# Designing a Minibinder Against Acylphosphatase

Just past a glycine-rich loop, a phenylalanine presents its aromatic ring on a helix of acylphosphatase from Bacillaceae. That patch is the target for our 87-residue helical minibinder. Every structure and binding outcome here comes from computation, not measurement.

Target sequence: MRIHGIIHGRVQGVGFRFSAKQYAVKHNLCGWVKNKLDGTVEIEVEGKKSEMDSFLSELKRGFHPAIKVTDMILTPLDKEVGYQEFHIKH

Starting binder: MSAAERRRLRRAIARHFDRIIRRVAGDDPELARRMREVLRGVRGLSSREVYRRFAAIRSRRAMRFLRAFFGFSDEHGDEAFEAFMRR

Predicted structure:
Amino acid sequence: MRIHGIIHGRVQGVGFRFSAKQYAVKHNLCGWVKNKLDGTVEIEVEGKKSEMDSFLSELKRGFHPAIKVTDMILTPLDKEVGYQEFHIKH
Amino acid sequence: MSAAERRRLRRAIARHFDRIIRRVAGDDPELARRMREVLRGVRGLSSREVYRRFAAIRSRRAMRFLRAFFGFSDEHGDEAFEAFMRR
């Protein structure tokens, strides 16, 4: 499955993108994450539902206490792109 | 990037963080020593474990350093930070 997300909160300059990539790689999830100019983080992730559910739970939790997620706008997508890795976009 | 280039990059980033530790710790050499000790051990760790180790110092100044540490990729590039953190 594939999910697109916009993440709000204290999520830039606090290691969010690094943490998301580190977690995704460990859990065999692929896609990308990027900082947006409006202060949000955009993410797209593909993988197994069980690993996806765990990943989204960690996103909501913030990975570590210096990250504060206040809202997540998640859109499930039916078609997979076929990402082969998880990377940080610019 | 060659192994030698990676080692040089990691050393440069370590010096960058050491400068921040010196400024943050000020005239407290024991605090600086504890922060350096944690910093030397961060490669390969999860972000949560890095947080836990700096939090165990129980210093607001150490937590200020941790914010700069996690903010490095936004300031100086994600590839450099990832290379520094990789085992």

In the starting model, binder helix 3 meets the target around Gln22 and His64, helix 4 crosses the loop leading into target Arg17, and helix 5 rests on that phenylalanine, Phe18. Each round mutates the parent sequence, meaning the best binder so far.

## Helix 4 and the loop beyond it

Round 1. Does Ser73Ala improve binding over the parent sequence?

Prediction: Yes, binding improves. Serine and alanine both only graze target Arg17, so contacts don't explain the gain. Alanine's stronger preference for helices may steady helix 4. Ser73Ala joins the parent sequence.

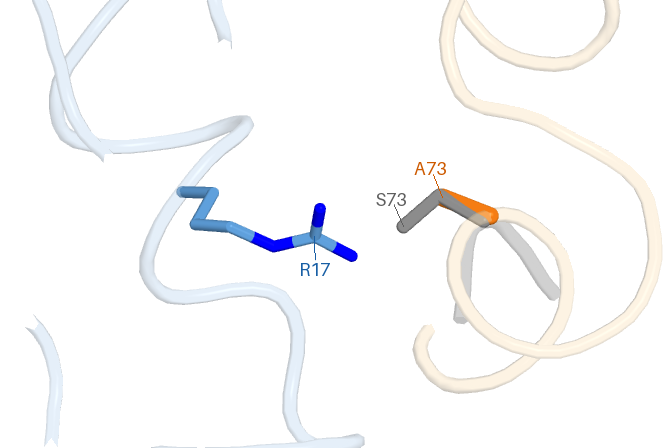
Ser73Ala beside target Arg17, with the old side chain gray, the new one orange and target residues blue. Only one of the repeated predictions is pictured each time, with dashes for its possible hydrogen bonds; the description keeps to bonds found in a majority of the models.

Round 2. Would Phe70Tyr/Asp74Glu be a step backward?

Prediction: Yes, binding worsens. Tyr70 keeps the ring's contacts with target Val14, Gly15 and His64 and adds a hydrogen bond to His64. The longer Glu74 reaches the target backbone from Phe16 to Phe18. But the binder shifts, and its Asp78 loses target Arg17 and Ile88. The new bonds apparently don't repay the rearrangement.

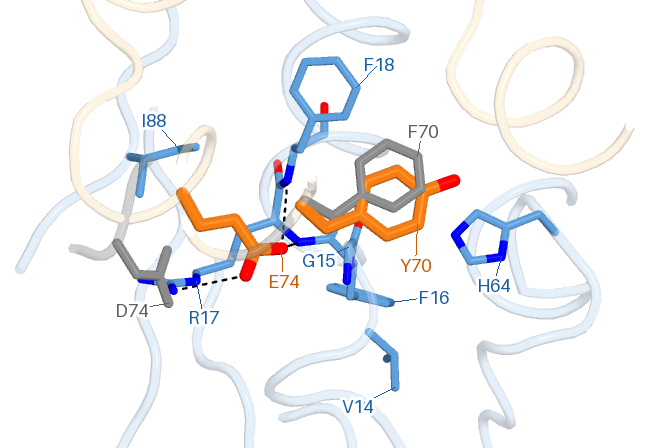
Phe70Tyr/Asp74Glu near target Val14 to Phe18 and His64, with the old binder laid onto the new pose.

Round 3. Would Arg67Lys/Asp78His make binding worse or better?

Prediction: Worse. Lys67 no longer sits near the like charge of target Arg10, which sounds helpful. However, His78 merely leans on target Arg17, Phe18 and Ile88, where aspartate made a salt bridge to Arg17 and a hydrogen bond to His90. Losing that acid is a plausible cost, though the mutations aren't separated.

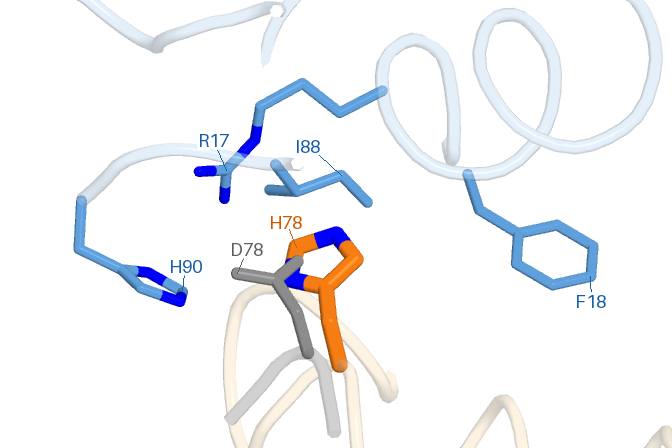
Asp78His among target Arg17, Phe18, Ile88 and His90.

Round 4. What happens to affinity with Ala32Glu/Ala73Gly?

Prediction: Affinity falls sharply, and the model cannot place the binder reliably. Binder Ala32, in helix 2, has no lasting contact with the target, and Ala73 only brushes target Arg17. The trouble may be internal, since glycine tends to loosen helices.

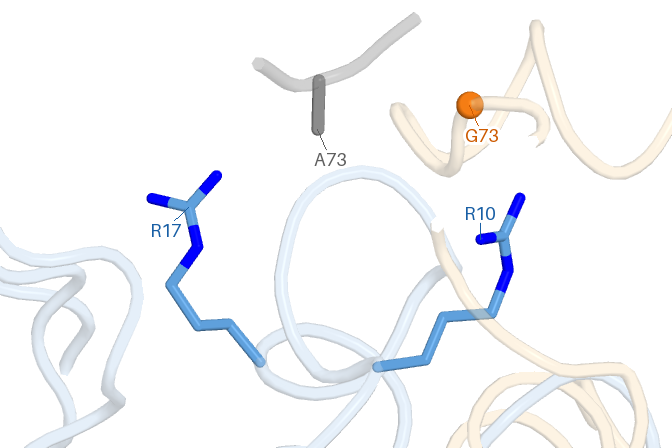
Ala73Gly near target Arg10 and Arg17, with the variant laid onto the earlier pose.

## Helix 3 and the surrounding helices

Round 5. Does Ser47Glu/Met85Asp weaken the binder's hold?

Prediction: Yes, greatly, leaving no trustworthy pose. The parent's small Ser47 hydrogen-bonds to target Ser19 and Gln22, while its Met85 lies against target Phe18. Glutamate may crowd the first spot, and aspartate is a poor partner for a greasy ring.

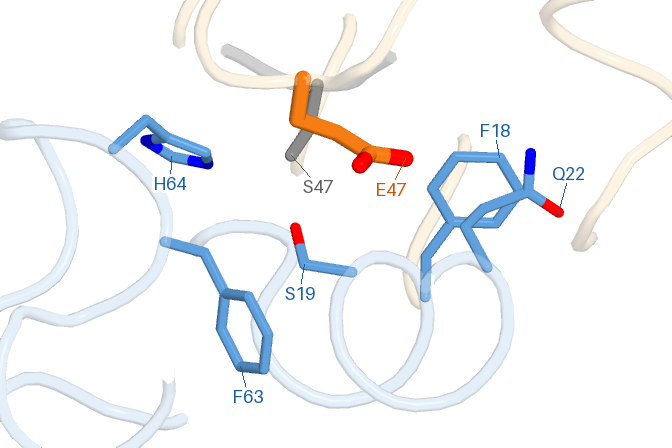
Ser47Glu near target Phe18, Ser19, Gln22, Phe63 and His64.

Round 6. Does Arg48Glu/Gly71Arg bind better than the parent sequence?

Prediction: Yes, binding improves. Glu48 gives up a salt bridge to target Glu58 and a hydrogen bond to the Phe63 backbone, but removes a positive charge near target Arg61. Arg71, like the glycine before it, just skims target Gly13, though it may stiffen helix 4. The pose shifts, bringing binder Ala73 onto target Phe18 and binder Asp74 onto Gly15, while Asp74 and Asp78 lose their salt bridges to Arg17. Both mutations carry forward.

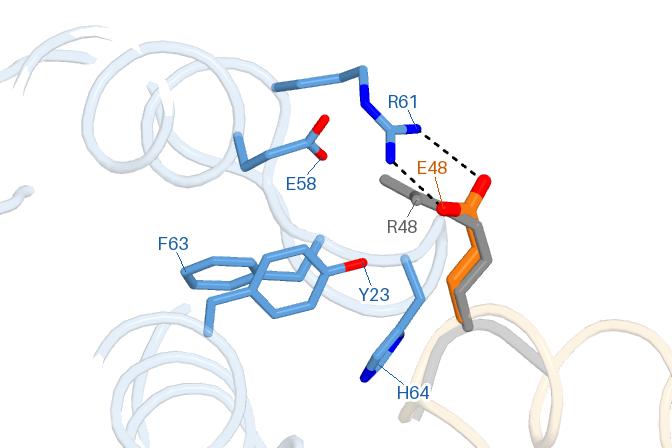
Arg48Glu near target Tyr23, Glu58, Arg61, Phe63 and His64.

Round 7. Is Tyr51Thr/Glu82Gln a step backward?

Prediction: Yes, a large one, with no dependable placement on the target. The parent's Tyr51 spreads across target His64, Pro65 and Ala66, a surface threonine is probably too short to cover. Glutamine also removes the charge that pairs binder Glu82 with target Lys21.

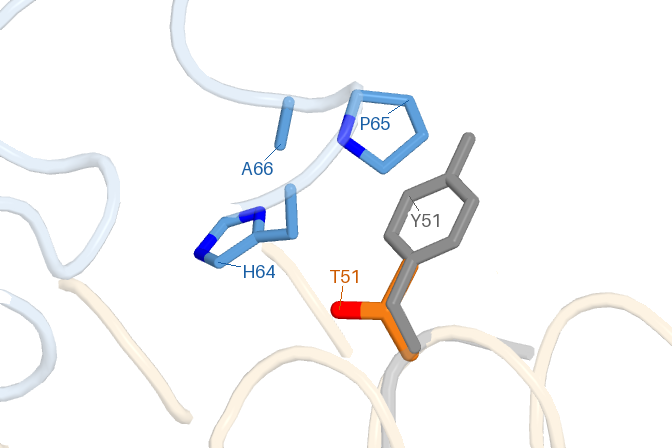
Tyr51Thr beside target His64, Pro65 and Ala66.

Round 8. Would Ala14Glu make this binder worse or better?

Prediction: Neither. Position 14 lies in binder helix 1, where neither residue keeps in touch with the target, so the added charge appears to matter little. The parent sequence stays.

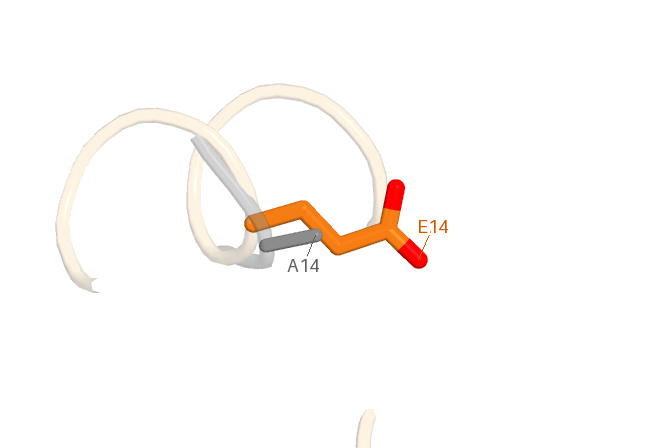
Ala14Glu, with no target residue close enough to draw.

Round 9. How does affinity respond to Ser47Leu/Phe70Arg?

Prediction: It drops steeply, and the binding arrangement becomes uncertain. Leucine lacks the hydroxyl that binder Ser47 offers target Ser19. Arginine puts a flexible, charged chain where binder Phe70 nestles against target Val14, Gly15 and His64. Either could be responsible.

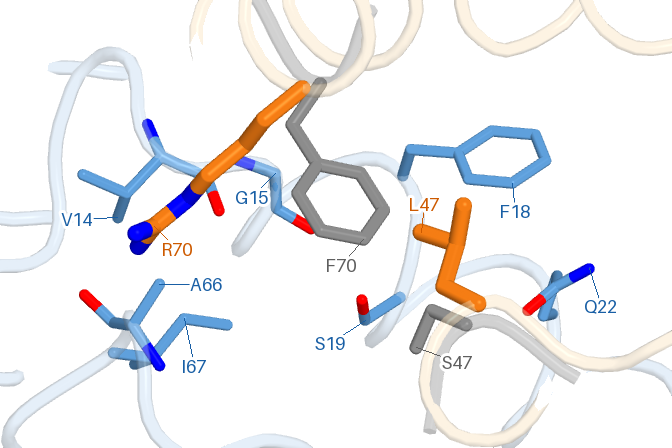
Ser47Leu/Phe70Arg near target Val14, Gly15, Ser19 and Gln22, with the variant laid onto the earlier pose.

## The target's glycine-rich loop and its flanks

Round 10. Does Glu48Asp/Asp74Glu loosen the hold on the target?

Prediction: Yes, by a lot. Asp48 settles against target His64, which Glu48 only brushed. The parent's Asp74 hydrogen-bonds to the target backbone from Gly15 through Phe18, where amide groups make a natural cradle for a negative charge. Glu74 gains a salt bridge to Arg17 but loses the Gly15 bond, and binder Phe70 slips off target Val14. As in round 2, glutamate may be too long.

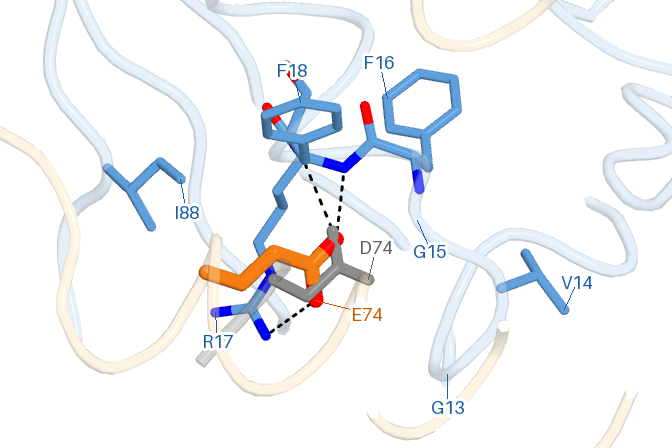
Asp74Glu against target Gly13 to Phe18 and Ile88.

Round 11. Does Glu48Phe/Glu82Ile improve on the parent sequence?

Prediction: No, binding declines steeply. Phe48 gains packing against target His64 and Pro65, but binder Tyr51 loses nearby Ala66. Ile82 touches target Lys21 without glutamate's salt bridge, and binder Asp78 loses its own bridge to that lysine. The extra hydrophobic contact seems a poor trade.

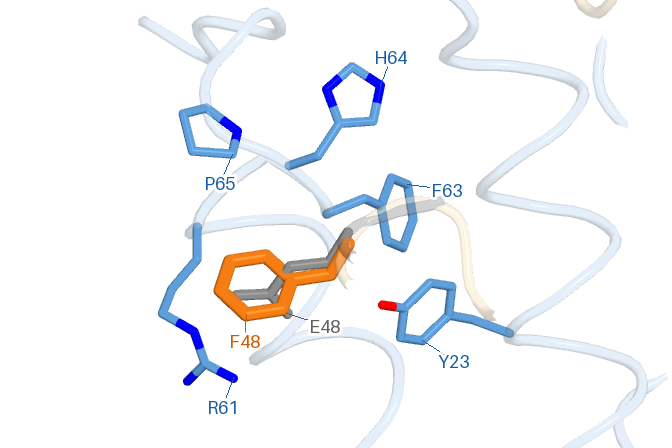
Glu48Phe near target Tyr23, Arg61, Phe63, His64 and Pro65.

Round 12. Would Glu48Asp/Phe70Tyr set the binder back?

Prediction: Yes, binding worsens greatly. Asp48 is as loosely engaged as Glu48. Tyr70 keeps target Val14 and His64 but loses Gly15, and binder Tyr51 comes away from His64 and Ala66. The added hydroxyl may disturb the fit, although Asp48 could share the blame.

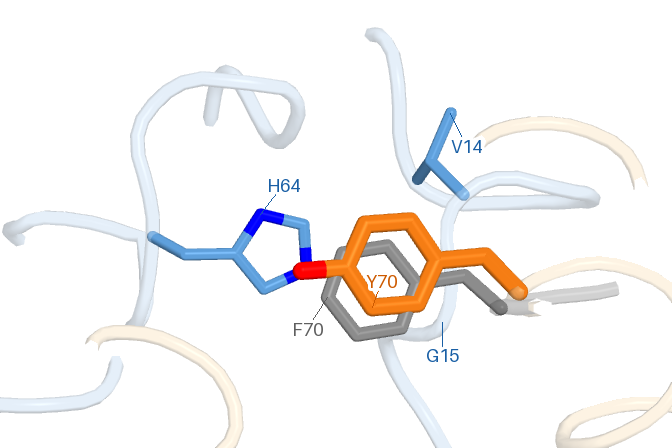
Phe70Tyr beside target Val14, Gly15 and His64.

Round 13. Is binding worse or better with Glu75Gln?

Prediction: Much worse. Binder Glu75 makes a backbone hydrogen bond to target His90, whereas Gln75 only grazes Arg17. Next door, binder Asp74 loses its hydrogen bonds to the backbone of target Gly15 and Arg17. The shapes are so similar that the missing negative charge, close to Arg17, is the likely cause.

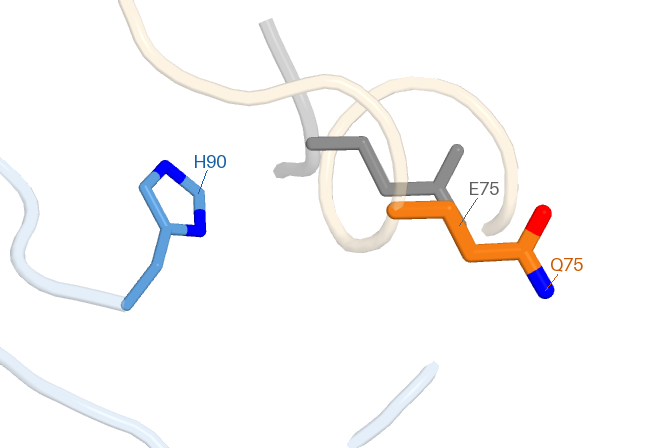
Glu75Gln beside target His90.

Round 14. What does Ala73Asn do to affinity?

Prediction: Affinity plunges, and no convincing pose emerges. In this parent sequence, Ala73 sits against target Phe18. Asparagine is bulkier, polar and less comfortable in a helix, so it probably suits neither the ring nor helix 4.

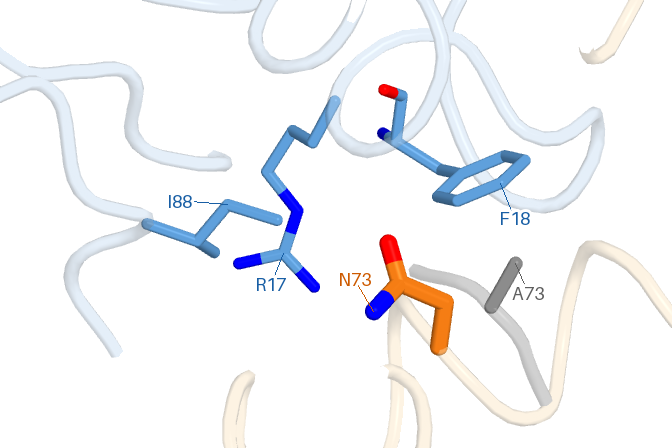
Ala73Asn near target Arg17, Phe18 and Ile88.

Round 15. Does Phe70Met reduce the binder's grip?

Prediction: Yes, severely. Met70 still touches target His64 and makes a backbone hydrogen bond with Gly15, but the ring's packing on Val14 and Gly15 is gone. Binder Asp74 also loses its bonds to the backbone of target Gly15 and Phe18. Being hydrophobic seems insufficient here, where a flat, rigid ring may help seat the helix.

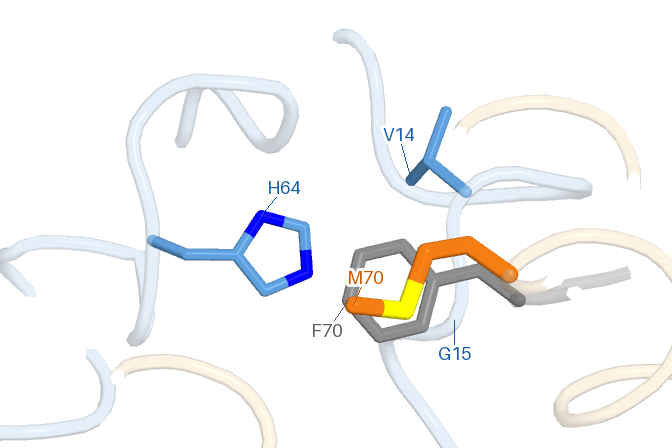
Phe70Met beside target Val14, Gly15 and His64.

## Polar contacts across the interface

Round 16. Does Glu48Arg/Glu82Gln improve binding?

Prediction: Yes, binding improves. Arg48 recovers its salt bridge to target Glu58 and its hydrogen bond to the Phe63 backbone, despite nearby Arg61. Gln82 trades a salt bridge with target Lys21 for packing on Lys21 and Phe18, and binder Met85 returns to Phe18. Both mutations join the parent sequence, though their shares of the gain are unknown. In hindsight, Gly71Arg looks the likelier benefit in round 6, and Tyr51Thr the likelier harm in round 7.

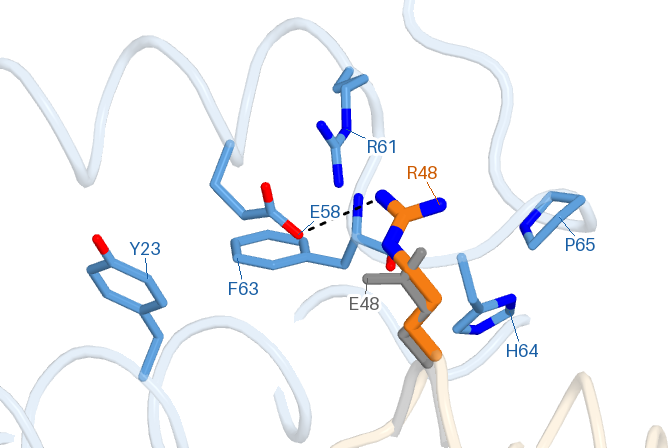
Glu48Arg near target Glu58, Arg61, Phe63 and His64.

Round 17. Would Asp74Leu/Phe81Val be a step backward?

Prediction: Yes, a big one, and the model finds no settled pose. The parent's Asp74 now hydrogen-bonds to the target backbone from Val14 through Phe18, which leucine's side chain cannot do. Valine also removes the ring that binder Phe81 lays against target Phe18.

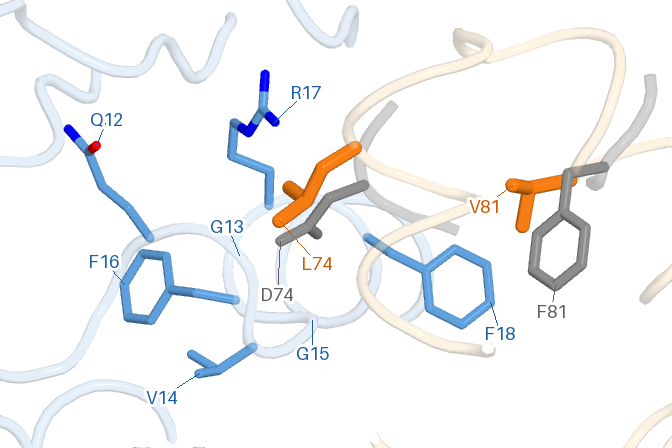
Asp74Leu/Phe81Val near target Gln12 to Phe18, with the variant laid onto the earlier pose.

Round 18. Would Asp74Ser leave binding worse or better?

Prediction: Far worse. Serine still touches target Arg17, but of aspartate's backbone bonds it keeps only the one to Phe18. Binder Gln82 and Met85 also come off that ring. A short, neutral hydroxyl apparently cannot replace a carboxylate in this cradle.

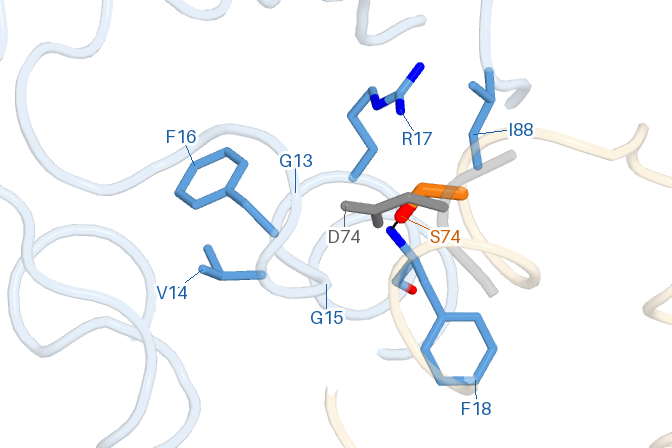
Asp74Ser against target Gly13 to Phe18 and Ile88.

Round 19. What happens to affinity when Asp78Gln is introduced?

Prediction: Affinity falls. Gln78, in the loop after helix 4, still hydrogen-bonds to the backbone of target Ile88. It loses aspartate's packing there and its salt bridge to target Lys21. As in round 3, this position seems to prefer an acid.

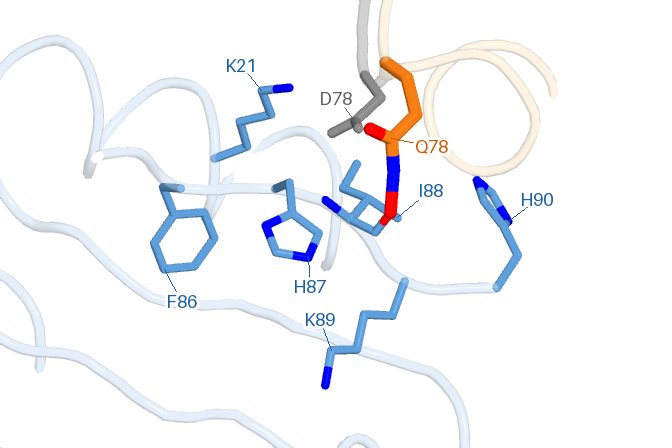
Asp78Gln near target Lys21 and Phe86 to His90.

## What this target wants from a binder

The best design comes from round 16. It differs from the start by Gly71Arg/Ser73Ala/Glu82Gln, has a confidently modelled interface, and is predicted to bind far better.

Final binder: MSAAERRRLRRAIARHFDRIIRRVAGDDPELARRMREVLRGVRGLSSREVYRRFAAIRSRRAMRFLRAFFRFADEHGDEAFQAFMRR

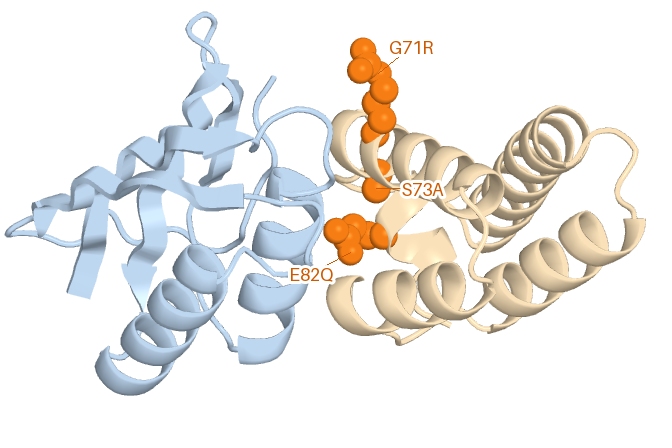
The whole final complex, target pale blue and binder pale orange, with side chains that differ from the start as orange spheres.

The predictions favor an aspartate at binder position 74, cradled by the target backbone from Val14 to Phe18. They also favor acids nearby, with Glu75 facing target Arg17 and Asp78 facing target Lys21. Position 70 does best with phenylalanine against target Val14, Gly15 and His64, and position 73 with a small, helix-friendly alanine beside target Phe18.

Other preferences are less certain because they rest on paired mutations. Binder Tyr51 covers target His64 to Ala66, small polar Ser47 meets target Ser19 and Gln22, and Phe81, Gln82 and Met85 gather around target Phe18. Binder Arg48 pairs with target Glu58, though a design without it also improves, and Arg71 may help mainly by supporting its helix.

The predictions argue against lengthening or neutralizing binder Asp74, removing the charges at 75 and 78, replacing Phe70, or putting residues that form helices poorly at 73.